# Antibody Fv variants against a Psychromonas UPF0033 domain-containing protein

The target is a UPF0033 domain-containing protein from Psychromonas.

Target sequence: MEVLDLQKIRCPMSLVKLKRYLLFYDASSNKQQDSQLCLLFSNQQAMQDIILYLDKKRYDYSSIITDKQVAIVMRISANN

Starting Fv, numbered sequentially along its heavy (H:) and light (L:) chains: VH: EVQLVQSGAEVKKPGESLKISCKGSGRGFKYLTVGWVRQMPGKGLEWMGDIKPLASKTTYSEKFKVQVTISADKSISTAYLQWSSLKASDTAMYYCARGHGYTGRGGGSDFEYWGQGTLVTVSS VL: DIVMTQTPLSLSVTPGQPASISCRSSQSLLNSYGDTLLHWYLQKPGQSPQLLIYKASNRYSGVPDRFSGSGSGTDFTLKISRVEAEDVGVYYCSQSLQSPITFGQGTKVEIK

This is the structural model for those sequences.
């Protein structure tokens, strides 16, 4: 599973980086790539900005919150 | 690519211990949920439980809770299914599977990726 | 536990003809966010299961459009518009709304 590190990136740049990754994934046409992506955040507030986008676009994801780690695991391909 | 590689087939006697493995690829293994699914010969699929390696959090089907131990080693991207004392009725195919979850929005994940299976035969 | 019931348990189909598999859950699979946590898998002979349809009606990546899922609440249907030789295997419905995750008994699809 690929990991996209957003821990040191402020909104809106964190969303820009995610959108660029998703465009690259679509353009690759490589069906063998892992459709699961992990997003890493420095805090829950940074994660919430991305959650608003994922909910709006109806991506499937789960969140992971521990004392030291805030992350999302998402499915990249929703409907093709 | 995306792979869940399971350990090889096992032939065991009743009462013996066994630990089978499921190795993932990529840097993100510890953030996933890895499930174990049993298929008895000629039968359907049964969910046994899962693990979230980052938190070492396991969830068991009540049927399997006292029969097996699910564990993981994050440093080598590996999940395990373990018996302390095998029975003949443990003869089955065992799959590991992973998916993303709707755990943040309610409910669990579908199983998007599956290992190749580990055949366990327990006979006297 | 949520009981998943499939009908039929076995299906013999002439190539090119449609097939329909029913799955019924003992309770609604709709979560509080409006998602229906019902999934379909195919296990081809000698292979691991593979995801076909997730959340009742969404085709997984790479699944041919002859496969479609429908239904809501407790009643669900998987349809194959034209069965091909590669579609042979056992089809399982599954719910992921509650632990334990449960599967239907399976529907074996064969070509006659």
């Amino acid at each position: 599973m690929e990991v996209l590190d957003l821990q040191k990136i402020r909104c809106p740049m964190s969303l820009v980086k995610l959108k660029r990754y998703l465009l690259f994934y679509d353009a690759s046409s490589n069906k063998q790539q892992d459709s699961q992506l992990c997003l890493l955040f420095s805090n829950q507030q940074a994660m919430q900005d991305i959650i608003l986008y994922l909910d709006k676009k109806r991506y499937d994801y789960s969140s992971i919150i521990t004392d030291k780690q805030v992350a999302i695991v998402m499915r990249i391909s929703a409907n093709n | 690519e995306v792979q869940l590689v399971q350990s090889g087939a096992e032939v065991k006697k009743p009462g013996e211990s066994l630990k089978i493995s499921c190795k993932g690829s990529g840097r993100g293994f510890k953030y996933l949920t890895v499930g174990w699914v049993r298929q008895m010969p000629g039968k359907g699929l049964e969910w046994m439980g899962d693990i979230k390696p980052l938190a070492s959090k396991t969830t068991y089907s009540e049927k399997f809770k006292v029969q097996v131990t699910i564990s993981a080693d994050k440093s080598i991207s590996t999940a395990y299914l373990q018996w302390s004392s095998l029975k003949a009725s443990d003869t089955a195919m065992y799959y590991c599977a992973r998916g993303h979850g709707y755990t943040g929005r309610g409910g669990g994940s579908d199983f998007e990726y599956w290992g190749q299976g580990t055949l366990v035969t327990v006979s006297s | 536990d949520i009981v998943m019931t499939q009908t039929p348990l076995s299906l013999s189909v002439t190539p090119g003809q449609p097939a329909s598999i029913s799955c019924r859950s003992s309770q609604s699979l709709l979560n509080s966010y409006g998602d229906t946590l019902l999934h379909w898998y195919l296990q081809k002979p000698g292979q691991s299961p593979q995801l076909l349809i997730y959340k009742a009606s969404n085709r997984y990546s790479g699944v041919p459009d002859r496969f479609s899922g429908s239904g809501s609440g407790t009643d669900f249907t998987l349809k194959i518009s034209r069965v091909e030789a590669e579609d042979v295997g056992v089809y399982y419905c599954s719910q992921s709304l509650q632990s334990p995750i449960t599967f239907g008994q399976g529907t074996k699809v064969e070509i006659k």

All structures and effects on binding described here are computed predictions, and none has been tested experimentally.

## CDR-H1 and the light-chain framework

The first variant carries H:G28E in CDR-H1, where H:Gly28 forms a backbone-to-backbone hydrogen bond with target Met1. Versus the starting Fv, which serves as the working design, it is predicted to be the weaker binder. The variant has no reliable modeled pose, but glutamate may be less suited than glycine to the backbone shape this bond requires. The glycine stays.

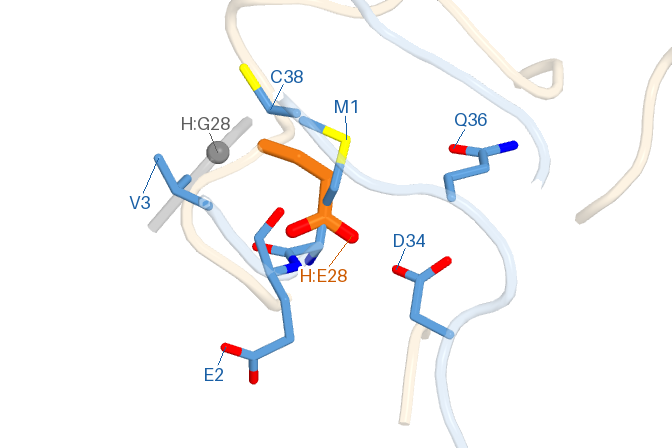
H:G28E is overlaid on the working design's pose near target Met1, Glu2 and Val3, with the old residue in gray, the new side chain in orange and target residues in blue. Throughout, dashed lines are the polar contacts of just the one model drawn; the description keeps to bonds found in a majority of the models.

H:Y31V replaces a CDR-H1 tyrosine that lies against target Cys38, Leu40, Ile64, Gln69 and Ala71 and hydrogen-bonds to Gln69. The mutation is evaluated for its effect on binding, and the computed call is strongly unfavorable, so it is not kept. Its new contacts are uncertain. Valine is probably too short to cover this largely nonpolar patch of strand residues, and its side chain cannot form a hydrogen bond.

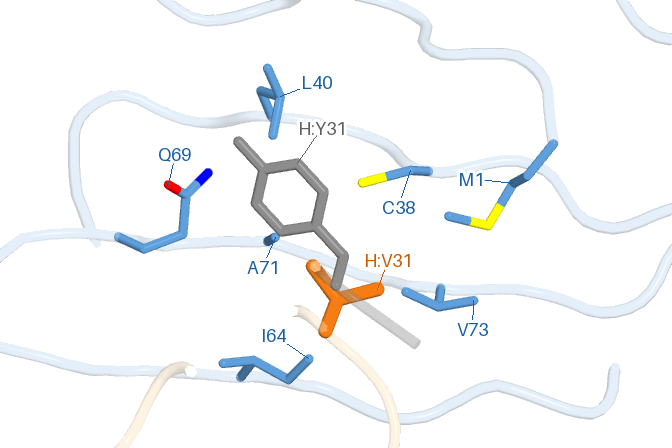
H:Y31V is shown with target Cys38, Leu40, Ile64, Gln69 and Ala71.

L:Y54Q alters a framework tyrosine that rests against target Arg75. With this mutation included, the binder is expected to underperform the working design, which keeps its tyrosine. The glutamine cannot be placed with confidence. An aromatic ring offers arginine a broad, electron-rich face, which a flexible amide probably cannot replace.

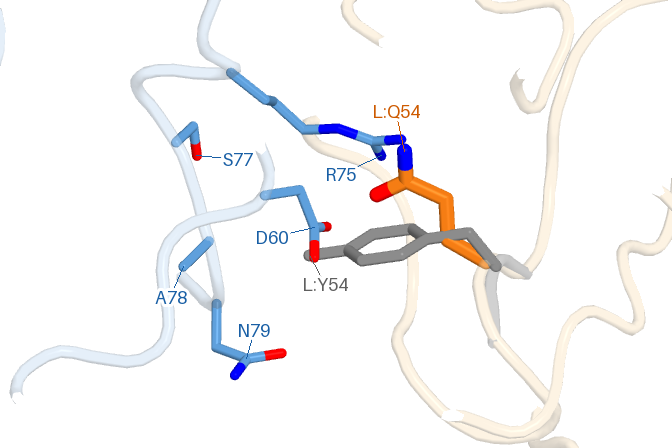
L:Y54Q is overlaid on the working design's pose near target Asp60, Arg75 and Ser77.

H:L32V shortens a CDR-H1 leucine that packs against target Met1. Versus the working design, this variant is predicted to bind more weakly and is set aside. No dependable pose emerges, but since both side chains are hydrophobic, the likely difference is shape: the shorter, branched valine may fail to reach the methionine.

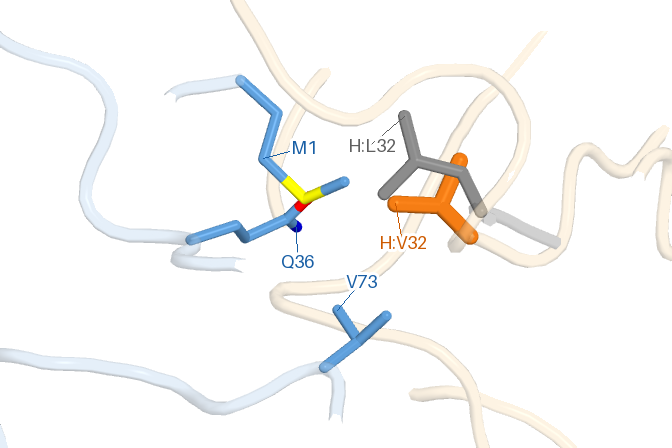
H:L32V is overlaid on the working design's pose near target Met1, Gln36 and Val73.

## CDR-H3 and CDR-L2

The next variant combines H:G101R in CDR-H3 with L:S61I in CDR-L2. H:Gly101 shares a backbone hydrogen bond with target Ser62, while L:Ser61 has no persistent target contact. The predicted effect on binding is strongly unfavorable, and neither mutation is kept. The bound arrangement is uncertain. A long, charged side chain may disturb the loop where it meets the target strand, although its effect cannot be separated from that of the isoleucine.

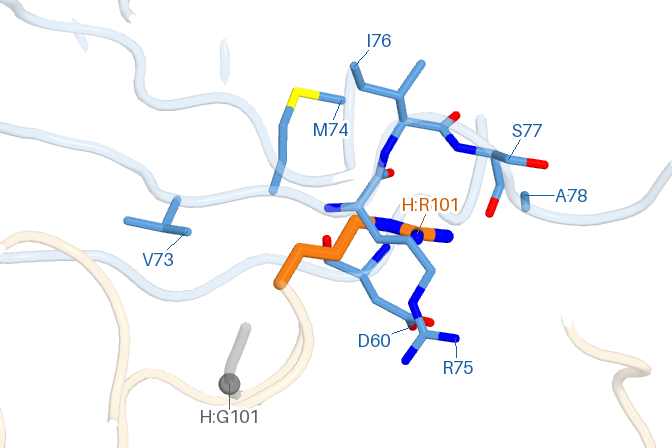
H:G101R is overlaid on the working design's pose near target Asp60, Met74 and Arg75.

H:G104S and H:E112W both fall in CDR-H3. H:Gly104 only grazes target Ser62 and Ser63, whereas H:Glu112 hydrogen-bonds to target Ser35 and Gln36 and meets target Arg75 through packing and a salt bridge. With both mutations present, the binder is expected to fall short of the working design, which stays unchanged. Neither new residue has a well-defined placement. Loss of the glutamate's charge and hydrogen bonds is a plausible cause, though the serine may contribute.

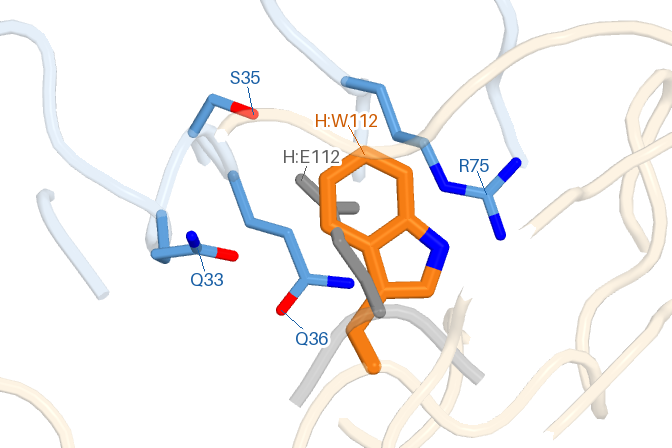
H:E112W is shown with target Gln33, Ser35, Gln36 and Arg75.

L:Y60F removes the hydroxyl from a CDR-L2 tyrosine in marginal contact with target Ser35 and Arg75. Versus the working design, this variant is predicted to be the stronger binder, and it takes over that role. L:Phe60 packs against target Ser35. Elsewhere, H:His100 gains packing with target Tyr61 and a hydrogen bond from its backbone to target Ser62. The ring may settle closer without its hydroxyl, allowing a small adjustment of the neighboring CDR-H3.

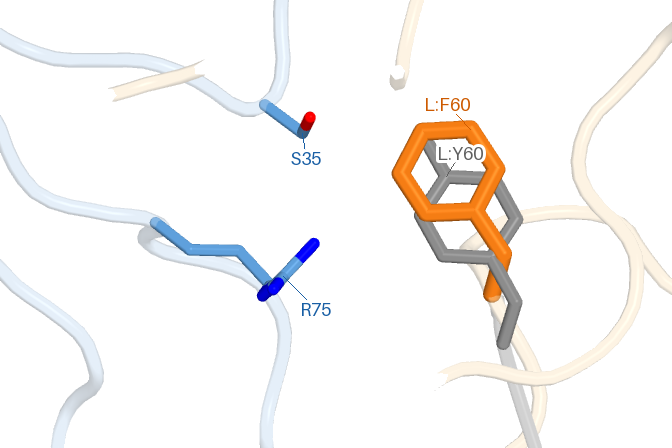
L:Y60F is shown with target Ser35 and Arg75.

## The heavy-chain loops and their light-chain neighbors

H:R27G in CDR-H1 is paired with H:T103R in CDR-H3. H:Arg27 lies against target Val3, and H:Thr103 makes only glancing contact with target Tyr61 and Ser62. The computed call on binding is favorable, and both mutations enter the working design.

H:Gly27 forms a backbone hydrogen bond with target Met1. H:Arg103 makes a salt bridge to Asp55 on a target helix and engages target Tyr61 through packing and a backbone hydrogen bond. Other contacts shift as well. H:Tyr31 trades target Ile64 for Val3, H:His100 trades target Tyr61 for Gln36, and the H:Gly99 backbone replaces H:Arg98 as a hydrogen-bond partner of that glutamine. Arginine's reach and charge plausibly suit the aspartate, but the gain can be assigned only to the pair.

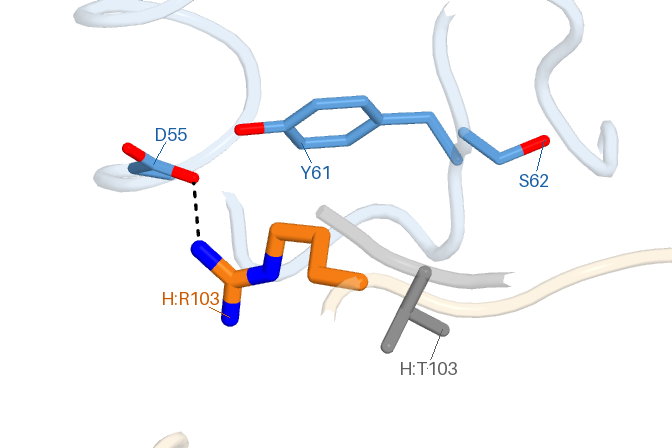
H:T103R is shown with target Asp55, Tyr61 and Ser62.

H:D110Q and L:Y54T both alter partners of target Arg75, which forms a salt bridge with H:Asp110 in CDR-H3 and lies against the framework ring of L:Tyr54. As long as both are included, the binder is expected to underperform the working design by a wide margin, so neither is adopted. The new contacts cannot be established. Removing a countercharge and an aromatic surface together probably leaves the arginine poorly accommodated, in line with L:Y54Q.

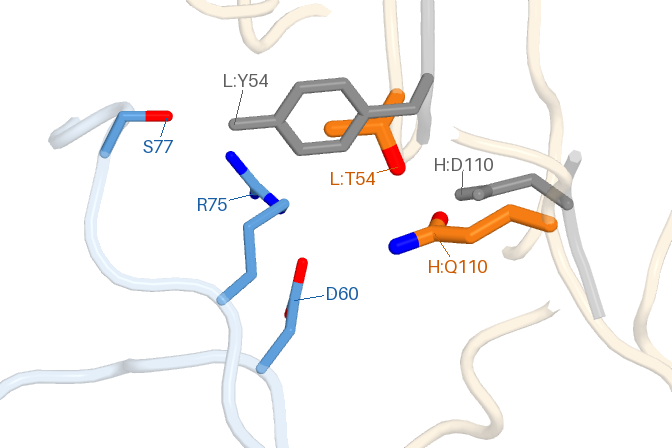
L:Y54T and H:D110Q are shown with target Asp60, Arg75 and Ser77.

Another variant joins H:Y31I with H:G99K. H:Tyr31 now covers target Met1, Val3, Cys38, Leu40, Gln69 and Ala71 and still hydrogen-bonds to Gln69, while the backbone of H:Gly99 in CDR-H3 bonds to target Gln36. Versus the working design, this is predicted to be a much weaker binder, and it is dropped. Its pose is unresolved. Isoleucine, like valine, lacks the ring and hydroxyl, which could account for the loss, but lysine may also crowd the base of CDR-H3.

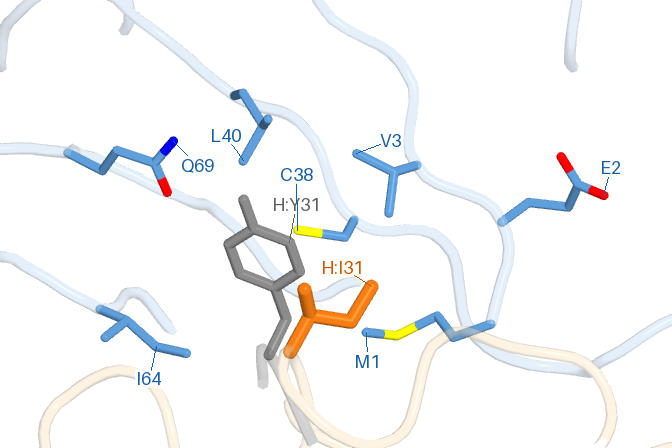
H:Y31I is overlaid on the working design's pose near target Met1, Val3, Cys38, Leu40 and Gln69.

H:G27I places a branched side chain on the CDR-H1 glycine whose backbone bonds to that of target Met1. The predicted effect on binding is about neutral, and the working design keeps glycine. H:Ile27 makes no lasting target contact, and H:Tyr31 loses its hydrogen bond to target Gln69. The contacts do not explain the tolerance, though the result suggests that neither bond is decisive.

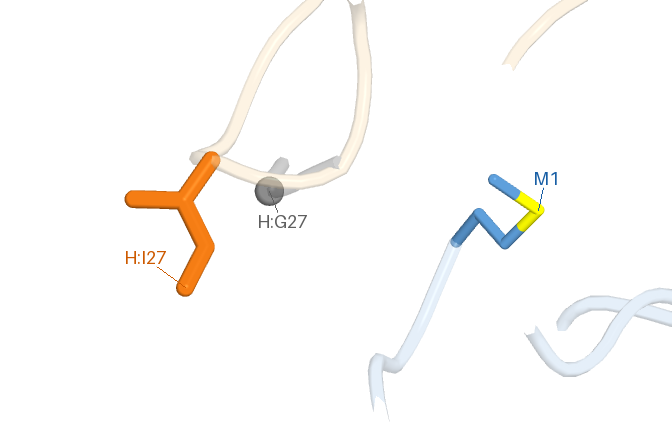
H:G27I is shown with target Met1.

L:R59N changes a CDR-L2 arginine that just brushes target Asn80. With this mutation, the binder is expected to track the working design closely, and the change is not carried forward. L:Asn59 has no stable partner on the target, so this peripheral position probably contributes little with either residue.

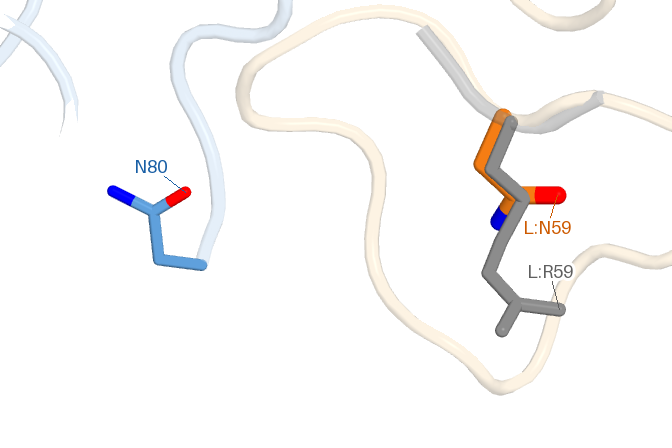
L:R59N is shown with target Asn80.

H:Y31M is combined with the reversion H:R103T. The tyrosine spans the target patch around Cys38 and Leu40 and bonds to Gln69, while the arginine engages target Asp55 and Tyr61. Versus the working design, the variant is predicted to bind far more weakly and is not retained. No trustworthy pose is available. Flexible methionine may be a poor substitute for a flat ring, and threonine cannot form the salt bridge, but the share of each is unknown.

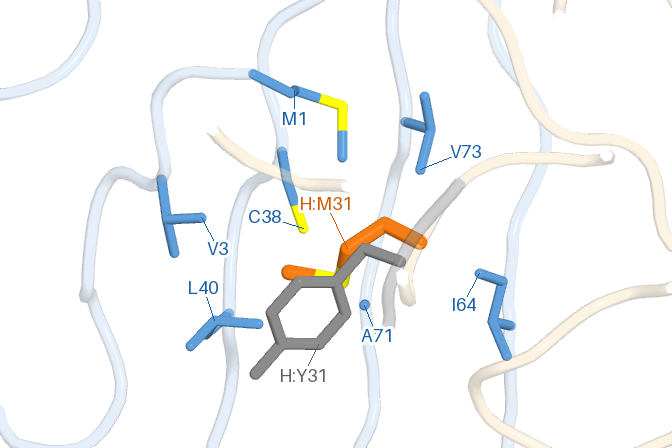
H:Y31M is overlaid on the working design's pose near target Cys38, Leu40, Ile64 and Ala71.

## Along CDR-H3

H:R105P accompanies H:E112D. H:Arg105, paired with target Asp55 in the starting Fv, has no steady contact in the working design. H:Glu112 hydrogen-bonds to target Ser35 and Gln36, packs against Gln36 and Arg75, and forms a salt bridge with the latter. The computed call on binding is roughly neutral, and the working design is unchanged.

H:Pro105 also lacks a regular partner. H:Asp112 keeps the salt bridge and the bond to target Gln36 but sits near the like charge of target Asp34. Target Ser35 loses its hydrogen bonds to this position and H:Tyr113, along with its packing against L:Phe60, while H:Arg98 gains packing with target Gln36. The retained negative charge may explain why this variant holds level where the one containing H:E112W does not.

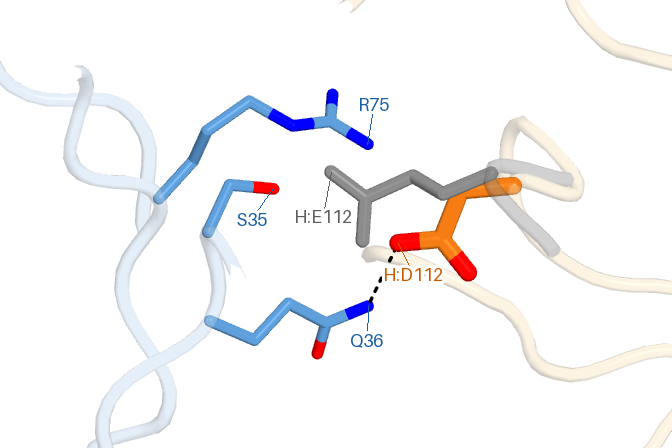
H:E112D is shown with target Ser35, Gln36 and Arg75.

H:G101L replaces a glycine that by now only skims target Tyr61 and Ser62. With leucine included, the binder is expected to outbind the working design, and the mutation is adopted. The H:Leu101 backbone hydrogen-bonds to target Ser62, and H:His100 gains a hydrogen bond to target Gln36 and packing with Tyr61. H:Tyr31 exchanges target Val3 for Ile64, while H:Leu54 in CDR-H2 loses contact with target Ile64 and Thr66. Because the leucine's own contact is through its backbone, it may act by steadying the loop. The position evidently has room for a side chain, so the earlier loss with H:G101R may reflect arginine's charge or length, or the accompanying L:S61I.

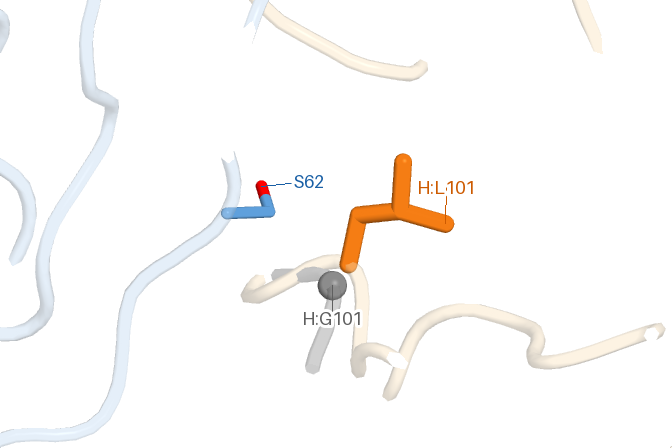
H:G101L is shown with target Ser62.

## The interface as a whole

The best design of the series carries H:R27G, H:G101L, H:T103R and L:Y60F and is predicted to bind far better than the starting Fv.

Final sequence: VH: EVQLVQSGAEVKKPGESLKISCKGSGGGFKYLTVGWVRQMPGKGLEWMGDIKPLASKTTYSEKFKVQVTISADKSISTAYLQWSSLKASDTAMYYCARGHLYRGRGGGSDFEYWGQGTLVTVSS VL: DIVMTQTPLSLSVTPGQPASISCRSSQSLLNSYGDTLLHWYLQKPGQSPQLLIYKASNRFSGVPDRFSGSGSGTDFTLKISRVEAEDVGVYYCSQSLQSPITFGQGTKVEIK

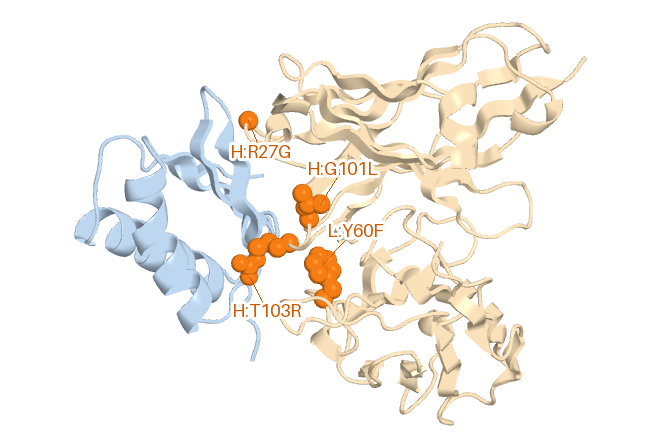
The final complex is shown with the target in pale blue, the binder in pale orange and the side chains that differ from the start as orange spheres.

The predictions favor a binder that covers the target's nonpolar patch around Cys38 and Leu40 with H:Tyr31 and holds target Met1 with H:Gly28 and H:Leu32. Around target Arg75, they favor the aromatic ring of L:Tyr54 together with the negative charges of H:Asp110 and H:Glu112, where aspartate also appears tolerated. Along target Tyr61 and Ser62, they favor CDR-H3 backbone hydrogen bonding, with nonpolar H:Leu101 and, on the evidence of paired mutations, the long, basic H:Arg103 reaching target Asp55. Beside target Ser35, L:Phe60 is preferred to tyrosine, while H:Gly27 and L:Arg59 each tolerate the replacement tried.

The same predictions argue against an aliphatic residue in place of H:Tyr31, a smaller polar one in place of L:Tyr54, glutamate at H:Gly28 and a shorter side chain at H:Leu32. With less certainty, because the mutations come in pairs, they also discourage arginine in place of H:Leu101 and removal of the acidic partners of target Arg75.